# Designing a minibinder against a bacterial response regulator

The target is a DNA-binding response regulator from Pseudomonadota: MKTIRIISADDHAIVRSGLKQLMSTTADIAVVGEAANGAEVMSIVRRIPADLLLLDLSLPGIHGSDLIRRLRSEHTGLPIVILSMHNEKDVVTRMLRAGAAGYVTKDAEPETLFAAIRKVAHGGRYIEPALADELVFDMQSSTKLAHAQLSDREMQVLQLIASGRSNGDIGHLLCLSAKTVSTHKTRMLQKLHLKTTADLVRYAIANGLADHLSRPPLAAGESAESDEADLPPATATLQGELPLAPRV

The starting binder is a helical protein of 67 residues: EDEDEEEEEEELLEDYERAYEEVRSGERSPSDAIDEFFERLKRYKDRNRRLFRFLAFIFRYLFRKLQ

Backbone model:
Amino acid sequence: MKTIRIISADDHAIVRSGLKQLMSTTADIAVVGEAANGAEVMSIVRRIPADLLLLDLSLPGIHGSDLIRRLRSEHTGLPIVILSMHNEKDVVTRMLRAGAAGYVTKDAEPETLFAAIRKVAHGGRYIEPALADELVFDMQSSTKLAHAQLSDREMQVLQLIASGRSNGDIGHLLCLSAKTVSTHKTRMLQKLHLKTTADLVRYAIANGLADHLSRPPLAAGESAESDEADLPPATATLQGELPLAPRV
Amino acid sequence: EDEDEEEEEEELLEDYERAYEEVRSGERSPSDAIDEFFERLKRYKDRNRRLFRFLAFIFRYLFRKLQ
């Protein structure tokens, strides 16, 4: 049977020892290397063959998303599972966007950690179900990149479509003919890989691009999140209780 | 960053290794070792809640496996 070889990175020796003993209770997972800081992680992944890196976020030195990006660029075949006390949506999202293949909180049962390691070592991705539900509404980042390709005029048209304006209304507001508005709409559909105006509205709402008449102009720091007024505030980050800033 | 905290972690690791070996060798019952080790682990709780919670999950699992 092939053993999954992991490198364990955490700045606490008792944590690394506990993880090593935990893995020794399995027949198929072994710790083959340990690191206590970001520089040691970079060194050991070059020297020791491994199937997976188990990475804590609070390492001294280079750490977090910067470390993950560096490792992914230099070692594209080494999947990374984050094991962390942090379960805040913004933290999890940033680590996954940086290239982590999995995220497990440290308060999960050991069996959850084993399952994550096994799934990721075999080419899959792992995130705890509770976090996955929250992230589905935020994991449209590839579509954000898509709308970054829109011209300024196309963005103006998209925002007005999302606010419920007709092509005629948009034309009057932007001093364009209805035909020109229609041309911008067609180009947007192509750039966003969408087929209908309803798709554009759903896209704009999902990406925080809808403009609401009832909202006053806001300071720069609140522009994109001003649309969070309704029943499911999927991004609690709009309430100013982001746990990320004070913990780092 | 606190040298006293690092020393306490090392002592806790040594205590764990001793307790684990005593249970493994049959010198001590698992329930007695669990109770004593977790009382020591609780002393570190107020200093590092993250460390306590994580170690409690790992060590509870490890002691269960010795039964």
């Amino acid at each position: 049977m092939k053993t999954i070889r992991i490198i364990s990175a955490d700045d606490h020796a008792i944590v690394r020892s506990g993880l090593k003993q935990l893995m020794s209770t399995t027949a198929d997972i072994a710790v083959v290397g340990e690191a206590a800081n970001g520089a040691e992680v970079m060194s050991i992944v070059r020297r020791i063959p491994a199937d997976l890196l188990l990475l804590d976020l609070s390492l001294p030195g280079i750490h977090g998303s910067d470390l993950i990006r560096r490792l992914r660029s230099e070692h594209t075949g080494l999947p990374i599972v984050i094991l962390s006390m942090h379960n805040e949506k913004d933290v999890v999202t940033r680590m996954l966007r940086a290239g982590a293949a999995g995220y497990v909180t440290k308060d999960a049962e050991p069996e959850t950690l084993f399952a994550a390691i096994r799934k990721v070592a075999h080419g899959g991705r792992y995130i705890e179900p509770a976090l996955a539900d929250e992230l589905v509404f935020d994991m449209q980042s590839s579509t954000k990149l898509a709308h970054a390709q829109l011209s300024d005029r196309e963005m103006q048209v998209l925002q007005l479509i999302a606010s419920g304006r007709s092509n005629g209304d948009i034309g009057h507001l932007l001093c364009l003919s209805a035909k020109t508005v229609s041309t911008h709409k067609t180009r947007m559909l192509q750039k966003l890989h969408l087929k209908t105006t309803a798709d554009l509205v759903r896209y704009a709402i999902a990406n925080g691009l809808a403009d609401h008449l009832s909202r006053p102009p806001l300071a720069a720091g609140e522009s994109a999140e001003s649309d969070e007024a309704d029943l499911p505030p999927a991004t609690a980050t709009l309430q100013g209780e982001l746990p990320l800033a004070p913990r780092v | 960053e606190d040298e006293d905290e690092e020393e306490e972690e090392e002592e806790l690791l040594e205590d764990y290794e001793r307790a684990y070996e005593e249970v493994r060798s049959g010198e001590r019952s698992p329930s007695d070792a669990i109770d004593e080790f977790f009382e020591r682990l609780k002393r570190y709780k107020d200093r590092n809640r993250r460390l306590f919670r994580f170690l409690a999950f790992i060590f509870r699992y490890l002691f269960r496996k010795l039964q």

The site includes a largely helical stretch of the target from Ala13 to Thr25, with Asp11 and His12 just before it. Nearby lie Leu83, Met85, a loop from Lys106 to Glu109, and a helix carrying Pro110, Glu111 and Phe114. The binder approaches with helices 1 and 3.

All structures and outcomes here come from a model's predictions, and none is measured in a lab. Each variant is compared with the parent sequence, meaning the best design so far.

## The face of helix 3

Q: What does F54V do in the middle of helix 3?

A: Predicted affinity holds steady, so Phe54 stays. Its ring rests against the target's Val15, Leu19, Leu83 and Lys106, while valine reaches only Val15 and Lys106. New salt bridges from binder Arg50 to target Asp10 and Asp56 may offset the loss.

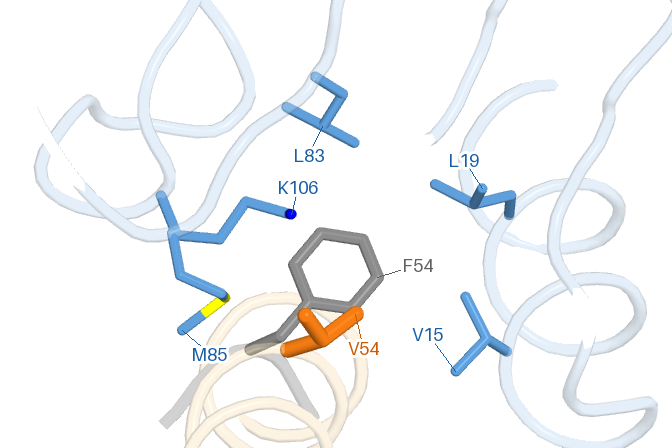
F54V beside target Val15, Leu19, Leu83 and Lys106, with the old side chain gray, the new one orange and the target's residues blue. Throughout, dashed lines are the polar contacts of just the one model drawn; only those that persist from model to model count as bonds in the text.

Q: How does Y61A fare, farther along the helix?

A: It comes out behind in the prediction and is dropped. Tyr61 spans the target's Leu22, Thr25, Pro110, Glu111 and Phe114. With alanine, the model cannot place the binder reliably, which suggests that this broad patch needs covering.

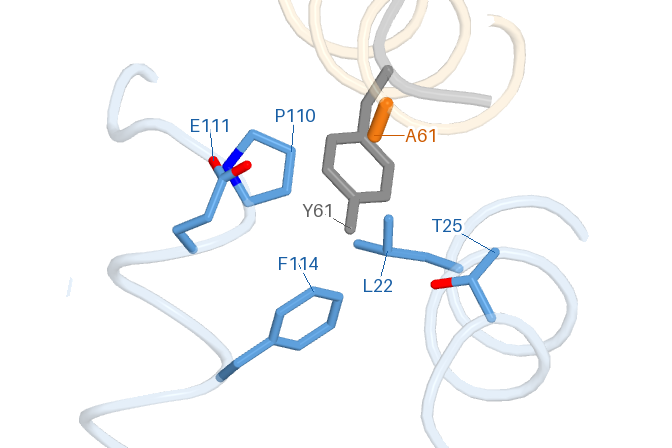
Y61A overlaid on the parent's pose, with target Leu22, Thr25, Pro110, Glu111 and Phe114.

Q: What about Y61L?

A: Predicted affinity decreases, and Tyr61 remains. The binding position is again uncertain. Leucine is hydrophobic, but probably lacks the reach and flat surface of the tyrosine ring.

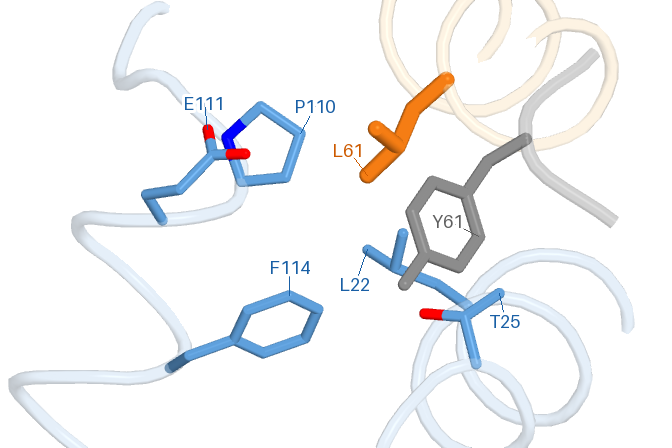
Y61L near target Leu22, Thr25, Pro110, Glu111 and Phe114.

## Around the target's Ile14 and Met85

Q: What happens with L13W in helix 1?

A: This variant comes out far ahead in the prediction and becomes the parent sequence. Leu13 touches target Ile14, whereas tryptophan lies against Ser17 and Gly18. Glycine has no side chain, so it plausibly leaves room for a broad ring to settle on the helix. The gain comes despite losses elsewhere, including binder Tyr16's hydrogen bond to target Gln21.

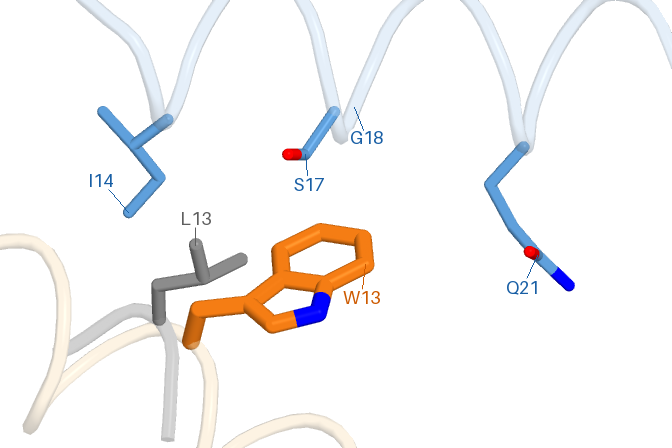
L13W beside target Ile14, Ser17, Gly18 and Gln21.

Q: How does R50K in helix 3 compare?

A: The prediction is about level, and Arg50 stays. Both side chains lean on target Met85, but only arginine hydrogen bonds to its backbone. That bond appears dispensable.

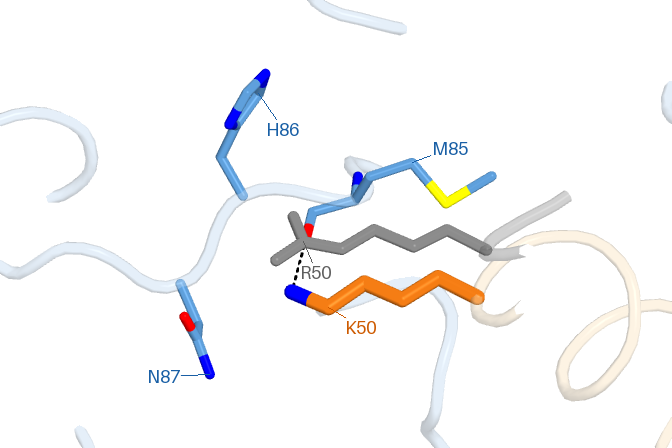
R50K near target Met85, His86 and Asn87.

Q: And L51Q, next door?

A: Predicted affinity barely moves, so the replacement is not kept. Leu51 contacts target His12 and Met85. Glutamine instead touches Val15 and hydrogen bonds to His12 and Lys106. Burying an amide costs it contact with water, which may cancel the benefit.

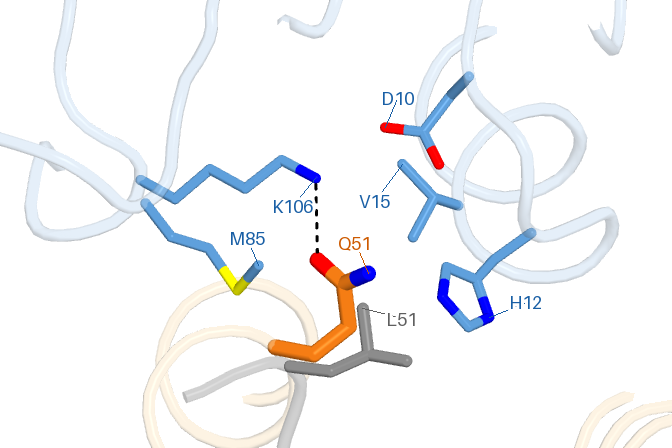
L51Q among target His12, Val15, Met85 and Lys106.

Q: What does L12Y do in helix 1?

A: Predicted affinity decreases sharply, and Leu12 is retained. Either residue touches target Ile14. Binder Phe59 loses its own contact with Ile14, hinting at crowding, but other contacts form and the size of the drop is unexplained.

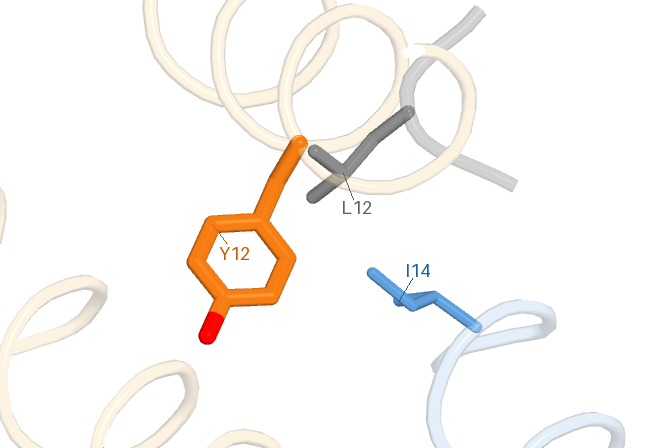
L12Y beside target Ile14.

Q: What follows from W13F?

A: The variant falls far behind in the prediction, so Trp13 stays. Tryptophan covers target Ser17 and Gly18, but with phenylalanine no dependable binding position emerges. An aromatic ring alone seems insufficient, and tryptophan's larger surface may be what counts.

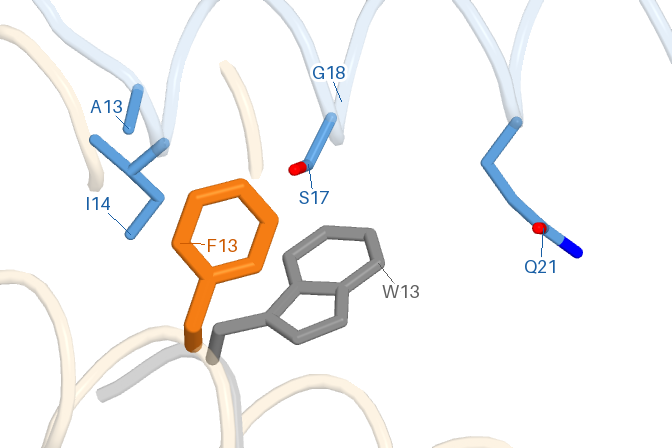
W13F overlaid on the parent's pose, near target Ile14, Ser17 and Gly18.

## Helix 3 and the target's loops

Q: How do R50Y and L51A fare together?

A: The pair comes out behind in the prediction and is set aside. Tyr50 gives up arginine's backbone bond to target Met85, but contacts His12, Met85 and Lys106 and hydrogen bonds to Asp56 and Lys106. Ala51 loses leucine's contacts with His12 and Met85, only grazing Val15. Binder Glu9's bond to target His12 and binder Arg64's salt bridge to target Glu111 also disappear. Neither replacement can be blamed alone.

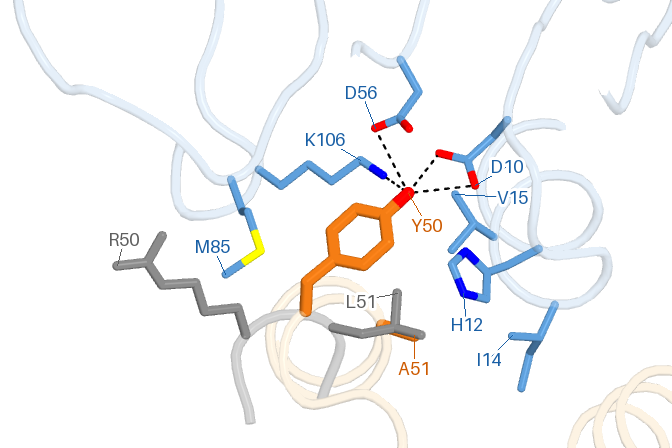
R50Y and L51A among target His12, Val15, Asp56, Met85 and Lys106.

Q: What about R50H with F57R?

A: Predicted affinity increases, and both enter the parent sequence. His50 still touches target Met85, without the backbone bond. Where Phe57 simply rests on target Asp107, arginine hydrogen bonds to that residue's backbone, forms a salt bridge with Glu109 and touches Pro110. A positive charge suits this acidic loop, but two residues change and the binder shifts, so the credit is uncertain.

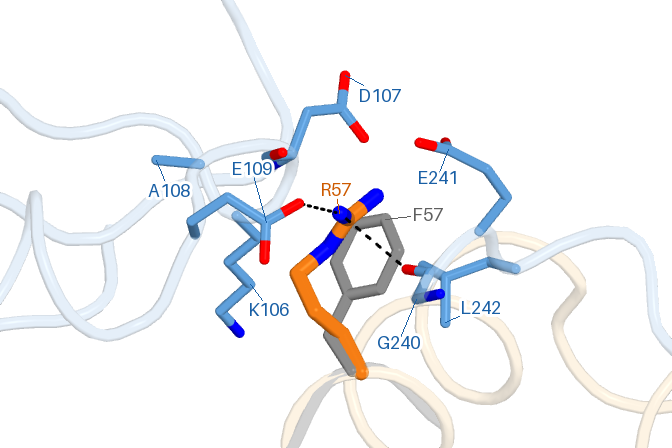
F57R near target Lys106, Asp107 and Glu109, with the old binder overlaid on the new pose.

Q: How does Y61V do in this background?

A: Predicted affinity decreases steeply, leaving Tyr61 in place. The binder moves, and valine retains target Leu22 and Pro110 but loses Thr25, Glu111 and Phe114. It seems too short to span the patch, and its branching near the backbone also suits helices poorly.

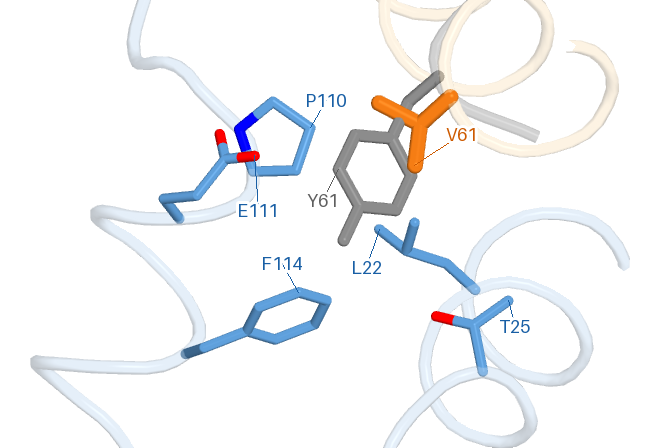
Y61V facing target Leu22, Thr25, Pro110, Glu111 and Phe114.

## The binder's N-terminus and helix 2

Q: What does E1P do at the tip of the chain?

A: It comes out ahead in the prediction and is carried forward. Glu1 has no lasting target contact, while proline sits against target Asp11 and His12 as the binder repositions. The new contact may help, as may removing a negative charge near an aspartate.

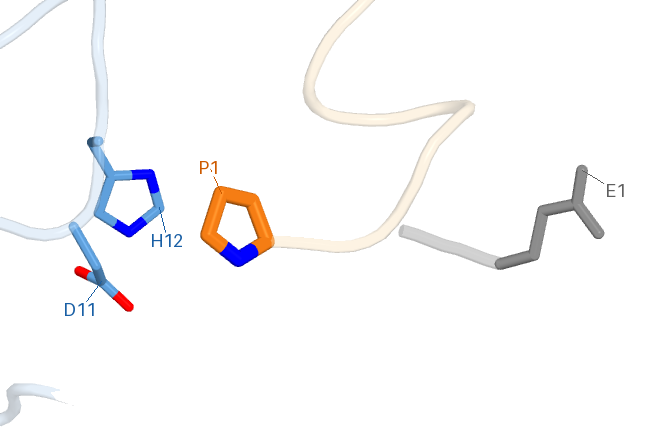
E1P beside target Asp11 and His12, with the old binder overlaid on the new pose.

Q: And K45F in helix 2?

A: Predicted affinity is essentially unchanged, so Lys45 stays. Lysine makes no consistent target contact, whereas phenylalanine reaches target Ile14. In the shifted complex, binder Glu9 gains backbone bonds to target Ala13 and Ile14, but binder Tyr16 leaves target Gln21. These changes may balance out.

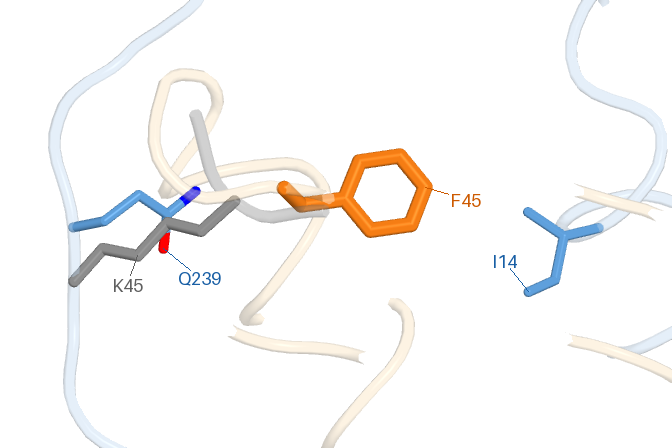
K45F with target Ile14 and Gln239, the old binder overlaid on the new pose.

## Along helices 3 and 1

Q: How does Y61L fare in the current parent sequence?

A: It comes out behind in the prediction and is not adopted. The binder shifts, and leucine keeps target Leu22 and Pro110 while losing tyrosine's contacts with Thr25, Glu111 and Phe114. Binder Lys65 now reaches Thr25, apparently without making up for the ring.

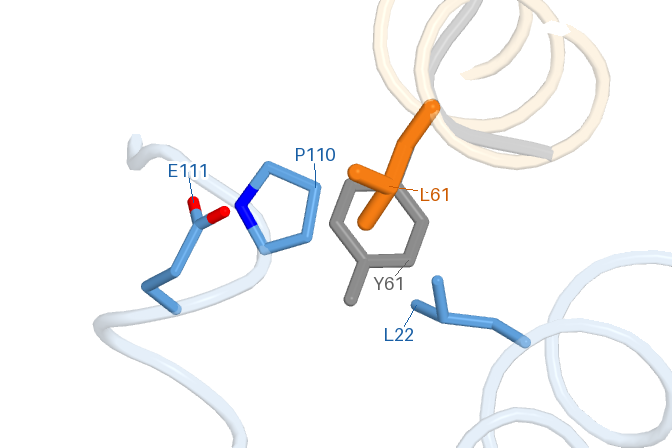
Y61L near target Leu22, Pro110 and Glu111, with the old binder overlaid on the new pose.

Q: What do H50R and K65A do together?

A: The prediction is roughly a tie, and neither is kept. Like histidine, Arg50 touches target Met85, and it restores the backbone bond. Lys65 has no persistent target contact, and alanine only brushes target Thr25. Binder Phe54 loses target Leu83. The tie hints that Arg57 mattered more than His50 earlier, though K65A blurs the comparison.

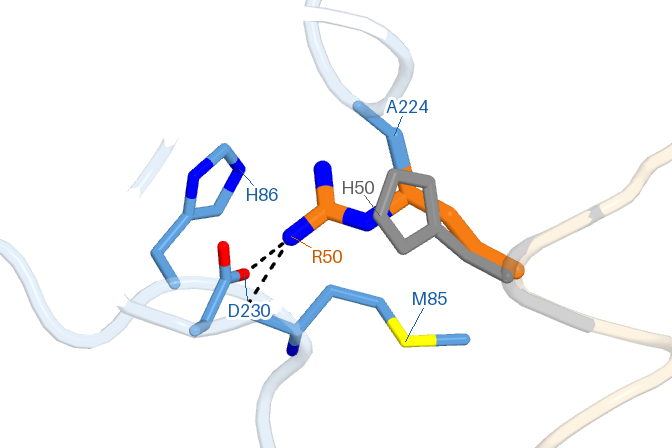
H50R near target Met85 and His86, with the old binder overlaid on the new pose.

Q: What does E10R do in helix 1?

A: Predicted affinity stays about the same, and Glu10 remains. Neither side chain holds a contact with the target, which probably explains why reversing the charge matters so little.

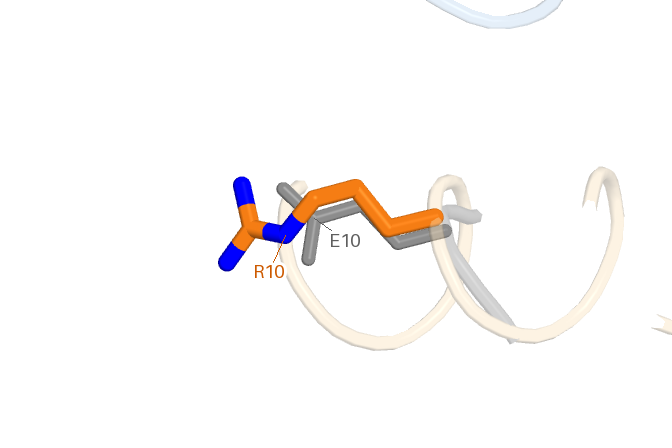
E10R, with no target residue close enough to be drawn.

## The whole interface

The best design carries E1P, L13W, R50H and F57R: PDEDEEEEEEELWEDYERAYEEVRSGERSPSDAIDEFFERLKRYKDRNRHLFRFLARIFRYLFRKLQ

It comes out far ahead of the starting binder in the prediction, with a confidently modelled interface.

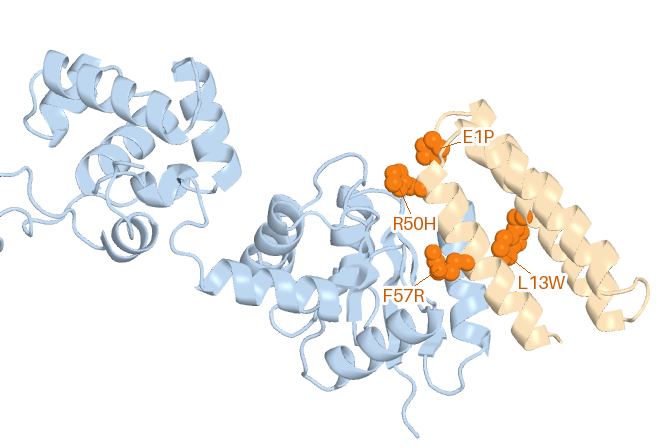
The final complex, with the target pale blue, the binder pale orange and side chains that differ from the start as orange spheres.

The predictions favor large aromatic side chains at two binder positions: Trp13 over the target's Ser17 and Gly18, and Tyr61 across its Leu22, Thr25, Pro110, Glu111 and Phe114. Between them, binder Leu12, Leu55 and Phe59 gather around target Ile14, although only position 12 is tested.

At the edges, the predictions favor Pro1 beside target Asp11 and His12 and, less certainly, a positive Arg57 facing the Asp107 to Glu109 loop. Binder positions 10, 45, 50, 51 and 54 each tolerate a replacement, and added hydrogen bonds do not reliably increase predicted affinity. The changes they argue against are shrinking Trp13 or Tyr61, enlarging Leu12 to tyrosine, and pairing Tyr50 with Ala51.